The target is the nucleoid occlusion factor SlmA from Marinobacter nauticus: MTNQKPSRRESILQALVELLQSDPGARITTAGLAKTVGVTEAALYRHFPSKRKMFEALIEFAEEAVFSRCQVILQEQEDVRVRLQQLSHLVLVFAERNPGLCCVLTGDALMGEDESLRKRASQFFERLETQIRQALKEGEIRQGLRPRTTAARGADFVMVFVEGRIQRFVRSSFLRLPTSDFDEAWGLVSEAVWG

The starting design is a 94-residue minibinder: NLNIPGETYDEQIDFFFRNIPAPAIYAFILLKAVIGLQDTGGDPEEIRALSKDLLETYYRLSPAQQIQFKKNFYGEHRKRLKEVLAKAREDAAQ

Predicted structure:
């Protein structure tokens, strides 16, 4: 197979991803995207009238990438404490390595977009919380590993840690890494969950 | 172990998420479009054209990026990706 040069639509998508990664947290505008691509807004409009569908696809891609790794963890790690540690760490690494996609998931890159798109992005974190809650329930039932409170309240606390680390990353203009001192920080979270 | 470069779990996960390339994201968008048309009885000619674009986009990925891209799928999506790529290769050989 010989390589083919990208279509105009792919080039626009490439510019969107590059802008999100090179200037994380920046509001994406049609004007800004057109400038990055080197075309007029009118030309961009002819090829790419729906930023919404591109953002939805980015969210779906992030979900596929993260949750496929979650499935591997669930299949390979029977120790629930290790599972929760690895699930939490996975999401923080994803955010750290993909600050542009991170800002889409937090909604910071979606300012000025349809409100339903931010709600769609929040489902990523709702899904992660469900995975964590289910792992806590399994540890209690199958391993006698009882949280200090309920599985639901334990999962909520773990999500506060995960989302808090991600928010500090975004808020610090990506200087406070989400994985900073992770093993020690997780130790505190683990003590809070199980004692 | 996940059979990925690196000596620790942390290094292996970092490899999986390292700088996801724009063509990988575009290939995913194309896959979702193909699946959507297949699931709703869409135009076979449009399915074929999108599947060809998916295959061409996939081949712009390096071998390491192809591994990364495929491993970002699990279950039904991984099965559908495999089927779409295989059919597209078959169609290209004609």
């Amino acid at each position: 197979m010989t390589n083919q040069k990208p279509s105009r639509r792919e080039s626009i998508l490439q510019a969107l991803v590059e802008l999100l990664q090179s200037d994380p947290g920046a509001r994406i505008t049609t004007a800004g995207l057109a400038k990055t691509v080197g075309v007029t807004e009118a030309a961009l409009y002819r090829h790419f009238p729906s930023k919404r569908k591109m953002f939805e696809a980015l969210i779906e891609f992030a979900e596929e990438a993260v949750f496929s790794r979650c499935q591997v963890i669930l299949q390979e790690q029977e120790d629930v404490r290790v599972r929760l540690q690895q699930l939490s760490h996975l999401v923080l690494v994803f955010a750290e390595r993909n600050p542009g996609l991170c800002c889409v998931l937090t909604g910071d890159a979606l300012m000025g977009e349809d409100e339903s798109l931010r709600k769609r992005a929040s489902q990523f974190f709702e899904r992660l919380e469900t995975q964590i809650r289910q792992a806590l329930k399994e540890g209690e039932i199958r391993q006698g590993l009882r949280p200090r409170t309920t599985a639901a309240r334990g999962a909520d606390f773990v999500m506060v840690f995960v989302e808090g680390r991600i928010q500090r990353f975004v808020r610090s203009s990506f200087l406070r890494l989400p994985t900073s001192d992770f093993d020690e920080a997780w130790g505190l979270v683990s003590e809070a969950v199980w004692g | 172990n996940l059979n990925i470069p690196g000596e620790t779990y942390d290094e292996q996960i970092d490899f999986f998420f390292r700088n996801i390339p724009a063509p990988a994201i575009y290939a995913f968008i194309l896959l979702k479009a193909v699946i959507g048309l297949q699931d709703t009885g869409g135009d076979p000619e449009e399915i074929r054209a999108l599947s060809k674009d998916l295959l061409e986009t996939y081949y712009r990925l390096s071998p390491a990026q192809q591994i990364q891209f495929k491993k970002n799928f699990y279950g039904e999506h991984r099965k559908r990706l495999k089927e779409v790529l295989a059919k597209a290769r078959e169609d290209a050989a004609q």

The site is mostly helical. Binder helix 1 lies against target L90, V93 and F94, while helix 2 covers target L13, A57, L58 and F61. Charged target residues, including E10, E64, R69 and R97, border these hydrophobic patches. All structures and binding effects here are predicted, not measured. Each mutant is built on the baseline, the best design so far.

In the predictions, L2H+D14W+I29Y appears to compromise binding, so the start remains the baseline. Originally, binder L2 touches target V72, D14 forms a salt bridge with target R97, and I29 rests on target L13 and A57. The mutant cannot be placed reliably on the target. Tyrosine may crowd the space at position 29, but any of the changes could be responsible.

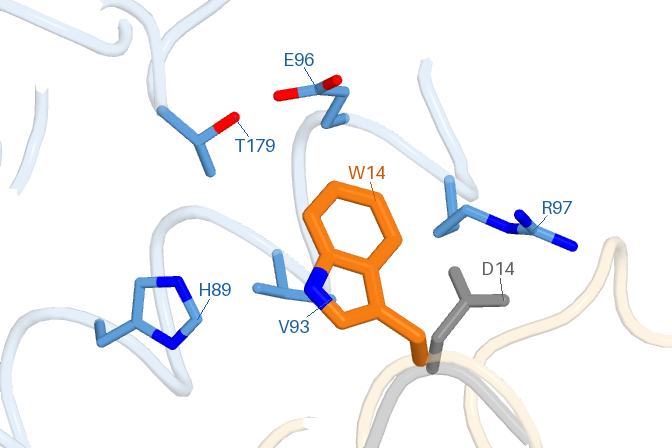
D14W near target H89, V93 and R97, with the old side chain gray, the new one orange and target residues blue. Throughout, dashed lines are the polar contacts of just the one model drawn; the description keeps to bonds found in a majority of the models.

With P23S+N72T, the binder is expected to outbind the baseline by a wide margin, and both changes are kept. In helix 2, P23 only grazes target E10, and serine makes no lasting contact. In helix 4, T72 preserves the packing on target A65 and the backbone hydrogen bond to S68, and also reaches E64. Its branched side chain may fit this surface better, though the credit could lie with either change.

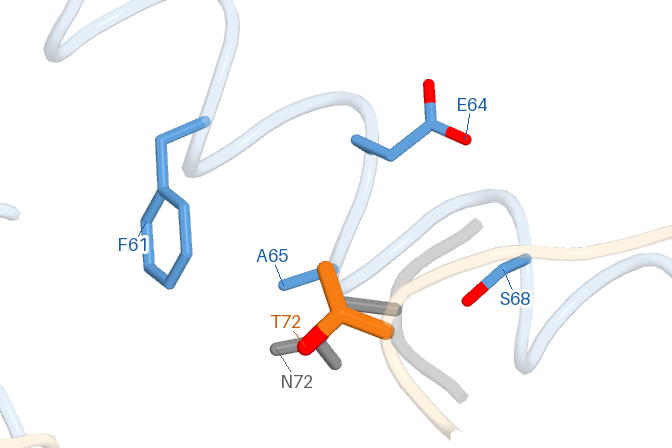
N72T beside target F61, E64, A65 and S68.

F17I+F28I is predicted to be highly detrimental to binding and is dropped. Binder F17 nestles among target A65, V66, R69, L90, V93 and F94, while binder F28 covers target E60, F61 and E64. No dependable bound arrangement emerges for the mutant. Isoleucine is hydrophobic too, but probably cannot replace a broad, flat ring in at least one of these places.

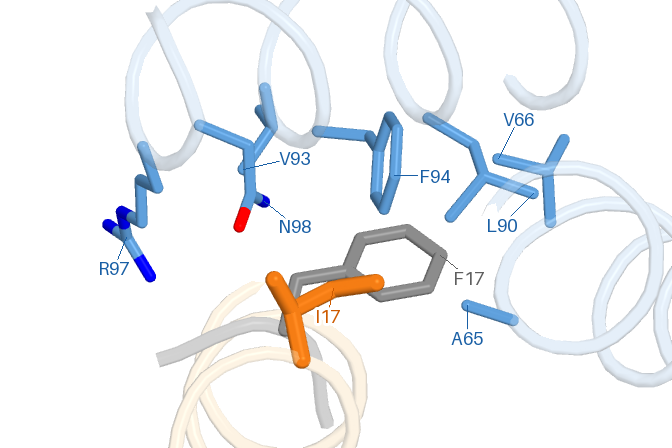
F17I among target A65, V66, L90, V93 and F94.

As modelled, D10Y+I20L weakens binding, and the baseline stands. In helix 1, Y10 stays against target H89 and adds hydrogen bonds to Q85 and D183. Binder loop residue 20 keeps target F61 but trades N98 for F94. Nearby, binder F17 loses its backbone hydrogen bond to target N98, so gains in one place may carry costs in another.

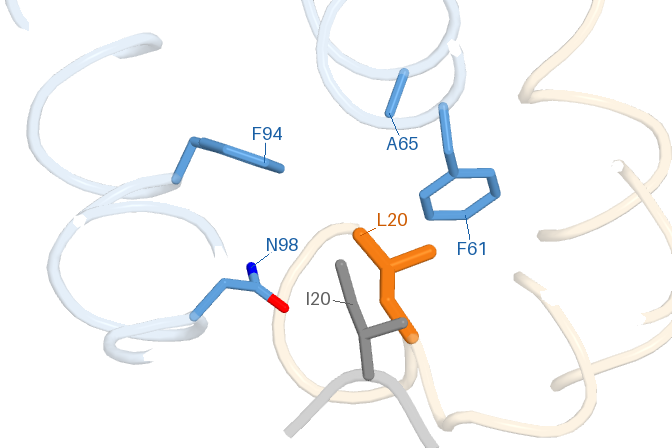
I20L with target F61, A65, F94 and N98.

A binder carrying D14F+I20L is predicted to edge slightly ahead, and it becomes the baseline. F14 gives up the salt bridge to target R97 and merely brushes that residue. L20 now touches target F61 and L101, with a backbone hydrogen bond to N98. The salt bridge seems dispensable, and since I20L also appears in the previous mutant, its companion change apparently tips the balance.

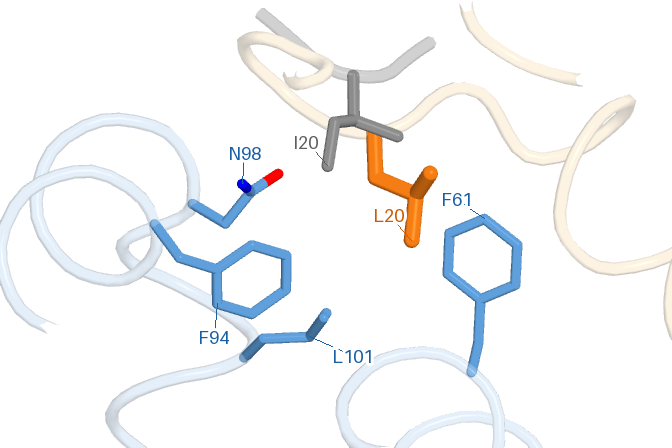
I20L with target F61, F94, N98 and L101.

L20I+A33E is computed to benefit binding and is carried forward. The restored isoleucine holds leucine's contacts and adds a backbone hydrogen bond to target Q21. In helix 2, A33 has no regular partner, whereas glutamate reaches target R9 to form a salt bridge. That charge pairing is a plausible source of the gain, although it is not tested alone.

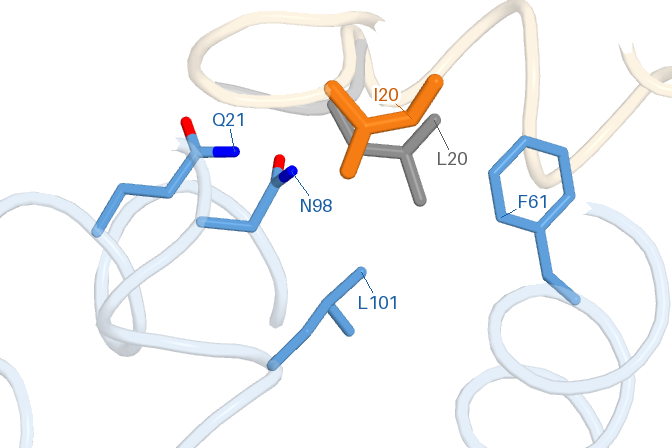
L20I beside target Q21, F61, N98 and L101.

The predictions suggest that P5Y+R60Y impairs binding, so it is set aside. Binder loop residue 5, previously just skimming target E76, now leans on V72. In helix 3, however, R60 loses its packing on target P6 and its salt bridge with E10, and the tyrosine hardly reaches target N3 and Q4. The new loop contact probably cannot repay the lost charge pair.

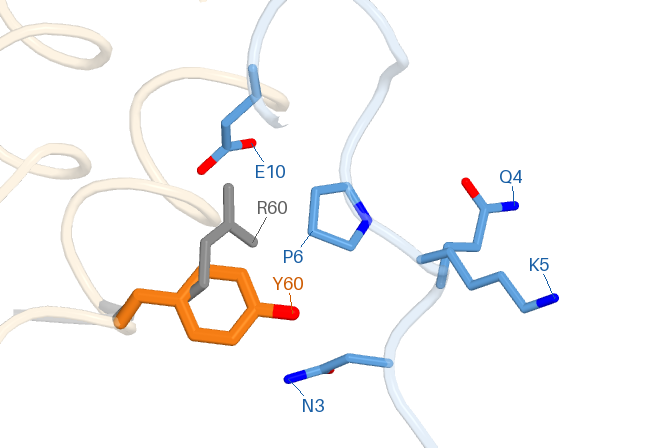
R60Y near target N3, Q4, P6 and E10.

With N19R+Y26N+F28Y, the binder is expected to underperform the baseline, which stays. Loop residue R19 keeps a backbone hydrogen bond with target R97 but loses Q21 and N98. Binder Y26 spans target R9, E10 and L13, whereas the smaller asparagine hydrogen bonds to R9, touches E10 and leaves L13. Y28 retains phenylalanine's partners. Reduced hydrophobic cover at position 26 may contribute.

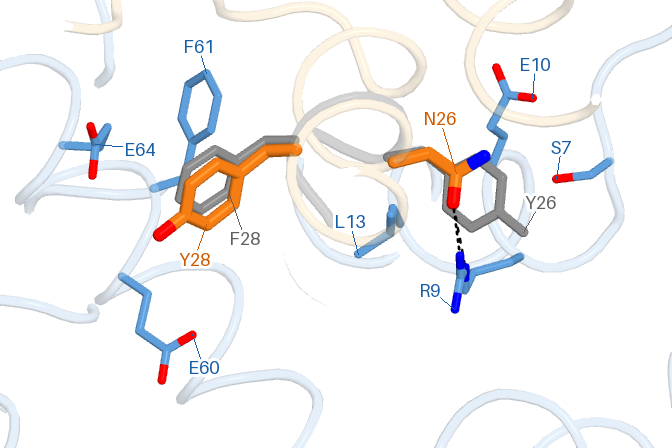
Y26N and F28Y with target R9, E10, L13, E60, F61 and E64.

F16T+Y26L is predicted to be roughly neutral for binding and is not adopted. In helix 1, F16 contacts target R69, L90, F94 and R97. Threonine loses L90 but still touches F94 and hydrogen bonds to both arginines. Binder L26 covers the same target residues as tyrosine, suggesting that a nonpolar side chain can serve here without a ring.

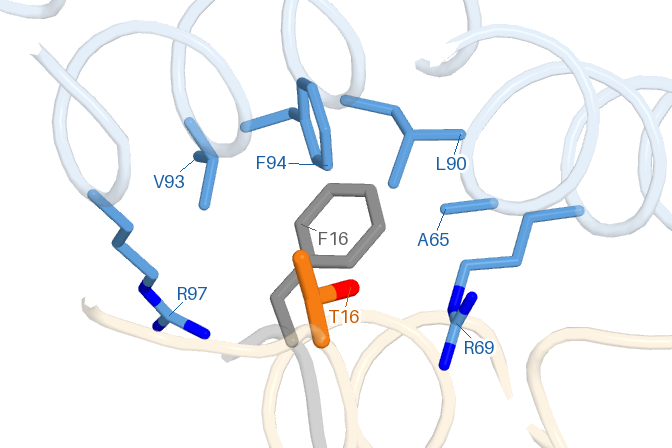
F16T among target R69, L90, F94 and R97.

By computation, Q12E+A93E appears to reduce binding, and neither change is kept. In helix 1, Q12 lies against target R69 and V72, while glutamate makes only a salt bridge with R69. Binder residue 93, in helix 5, has no stable target contact in either form. The binder shifts and its Y9 loses target H89, a disturbance that may outweigh the new salt bridge.

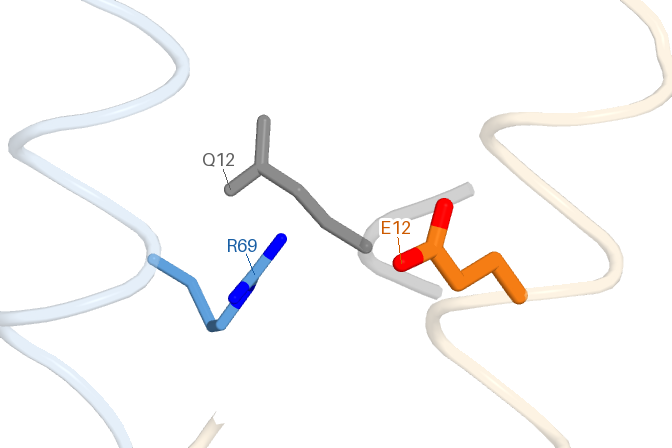
Q12E beside target R69, with the old binder laid onto the new pose.

A binder with Q12D+Y26L+Y74F is predicted to trail the baseline and is discarded. D12 lets go of target R69 and V72, while L26 again keeps its partners. Binder loop residue 74 still touches target Q71 and Q75, but loses S68, V72 and the hydrogen bond to Q75. Since Y26L also occurs in a neutral mutant, positions 12 and 74 are the likelier causes.

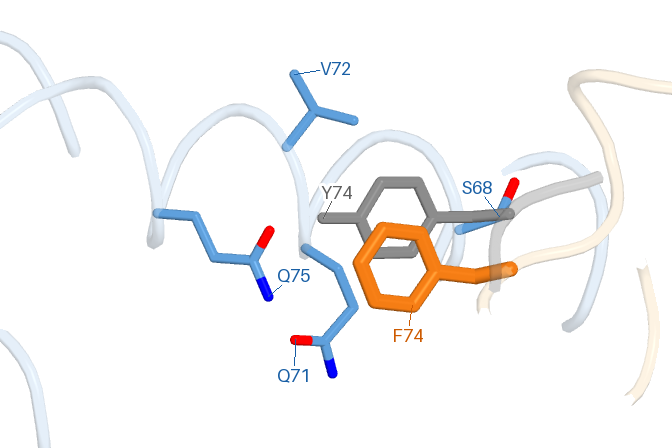
Y74F with target S68, Q71, V72 and Q75.

F16D+R60K is modelled as severely detrimental to binding and is rejected. K60 preserves the salt bridge with target E10 but not the packing on P6. D16 abandons phenylalanine's contacts except for a faint touch on target R97, and the binder shifts. Given that threonine seems tolerated here, the trouble may be a charge beside the hydrophobic patch more than the missing ring.

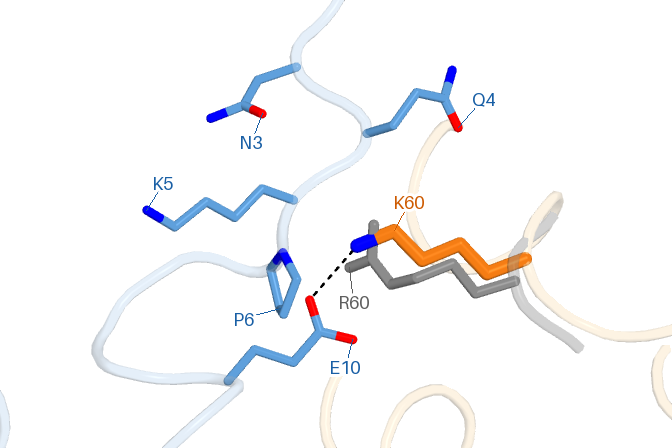
R60K near target Q4, P6 and E10.

In the predictions, N19Q+Y59E+F73L appears to boost binding slightly, and it becomes the baseline. Q19 hydrogen bonds to target Q21, replacing asparagine's packing there and its backbone links to R97 and N98. In helix 3, Y59 scarcely meets target M1 and T2, whereas E59 pairs backbone to backbone with T2. Binder loop residue 73 stays on target E64. These exchanges do not clearly explain the small gain.

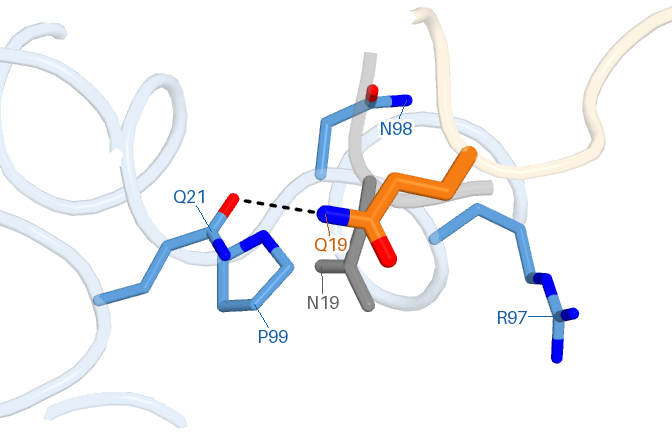
N19Q beside target Q21, R97, N98 and P99.

With I25W+L61Y, predicted binding falls far below the baseline, and both changes are dropped. In helix 2, I25 fits among target L13, L58, F61 and L101, while binder loop residue L61 has no consistent target contact. The mutant yields no trustworthy complex. Tryptophan may overfill the pocket, though L61Y could also disturb the binder's own fold.

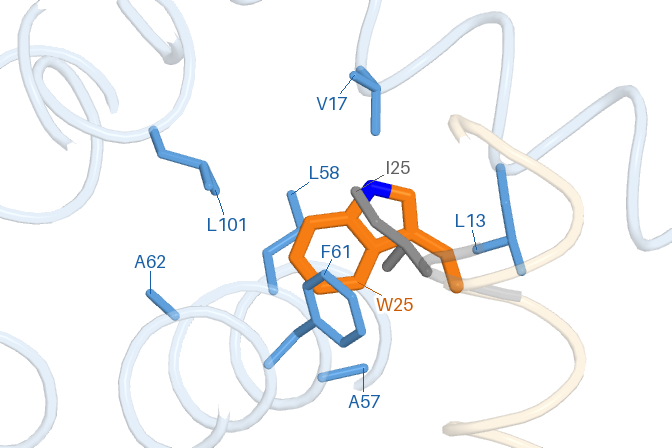
I25W among target L13, L58, F61 and L101.

The best design carries D14F+N19Q+P23S+A33E+Y59E+N72T+F73L and is predicted to bind far better than the start, with a confidently modelled interface: NLNIPGETYDEQIFFFFRQIPASAIYAFILLKEVIGLQDTGGDPEEIRALSKDLLETYERLSPAQQIQFKKTLYGEHRKRLKEVLAKAREDAAQ

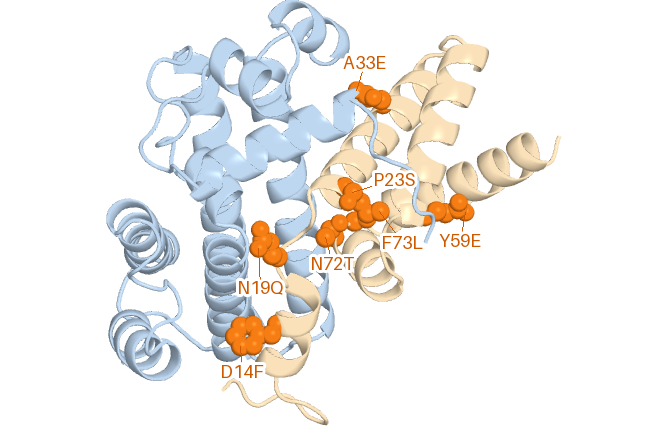
The final complex, with the target pale blue, the binder pale orange and side chains that differ from the start as orange spheres.

For SlmA, the predictions favor closely fitted hydrophobic side chains on both patches. Binder I13 and aromatic F17 cover the area around target L90 and V93, while binder I20, I25, F28 and I29 cover that around target L13 and F61. Binder position 26 appears to accept tyrosine or leucine, both of which reach target L13.

Around the edge, they favor an acid at binder position 33 facing target R9, arginine at 60 facing target E10, threonine at 72 against target A65, and tyrosine at 74 for packing and hydrogen bonding. Mutants with acids at binder positions 12 or 16, bulky rings at 25 or 29, or isoleucines at 17 and 28 are disfavored. Because every mutant combines changes, these preferences for single positions remain inferences.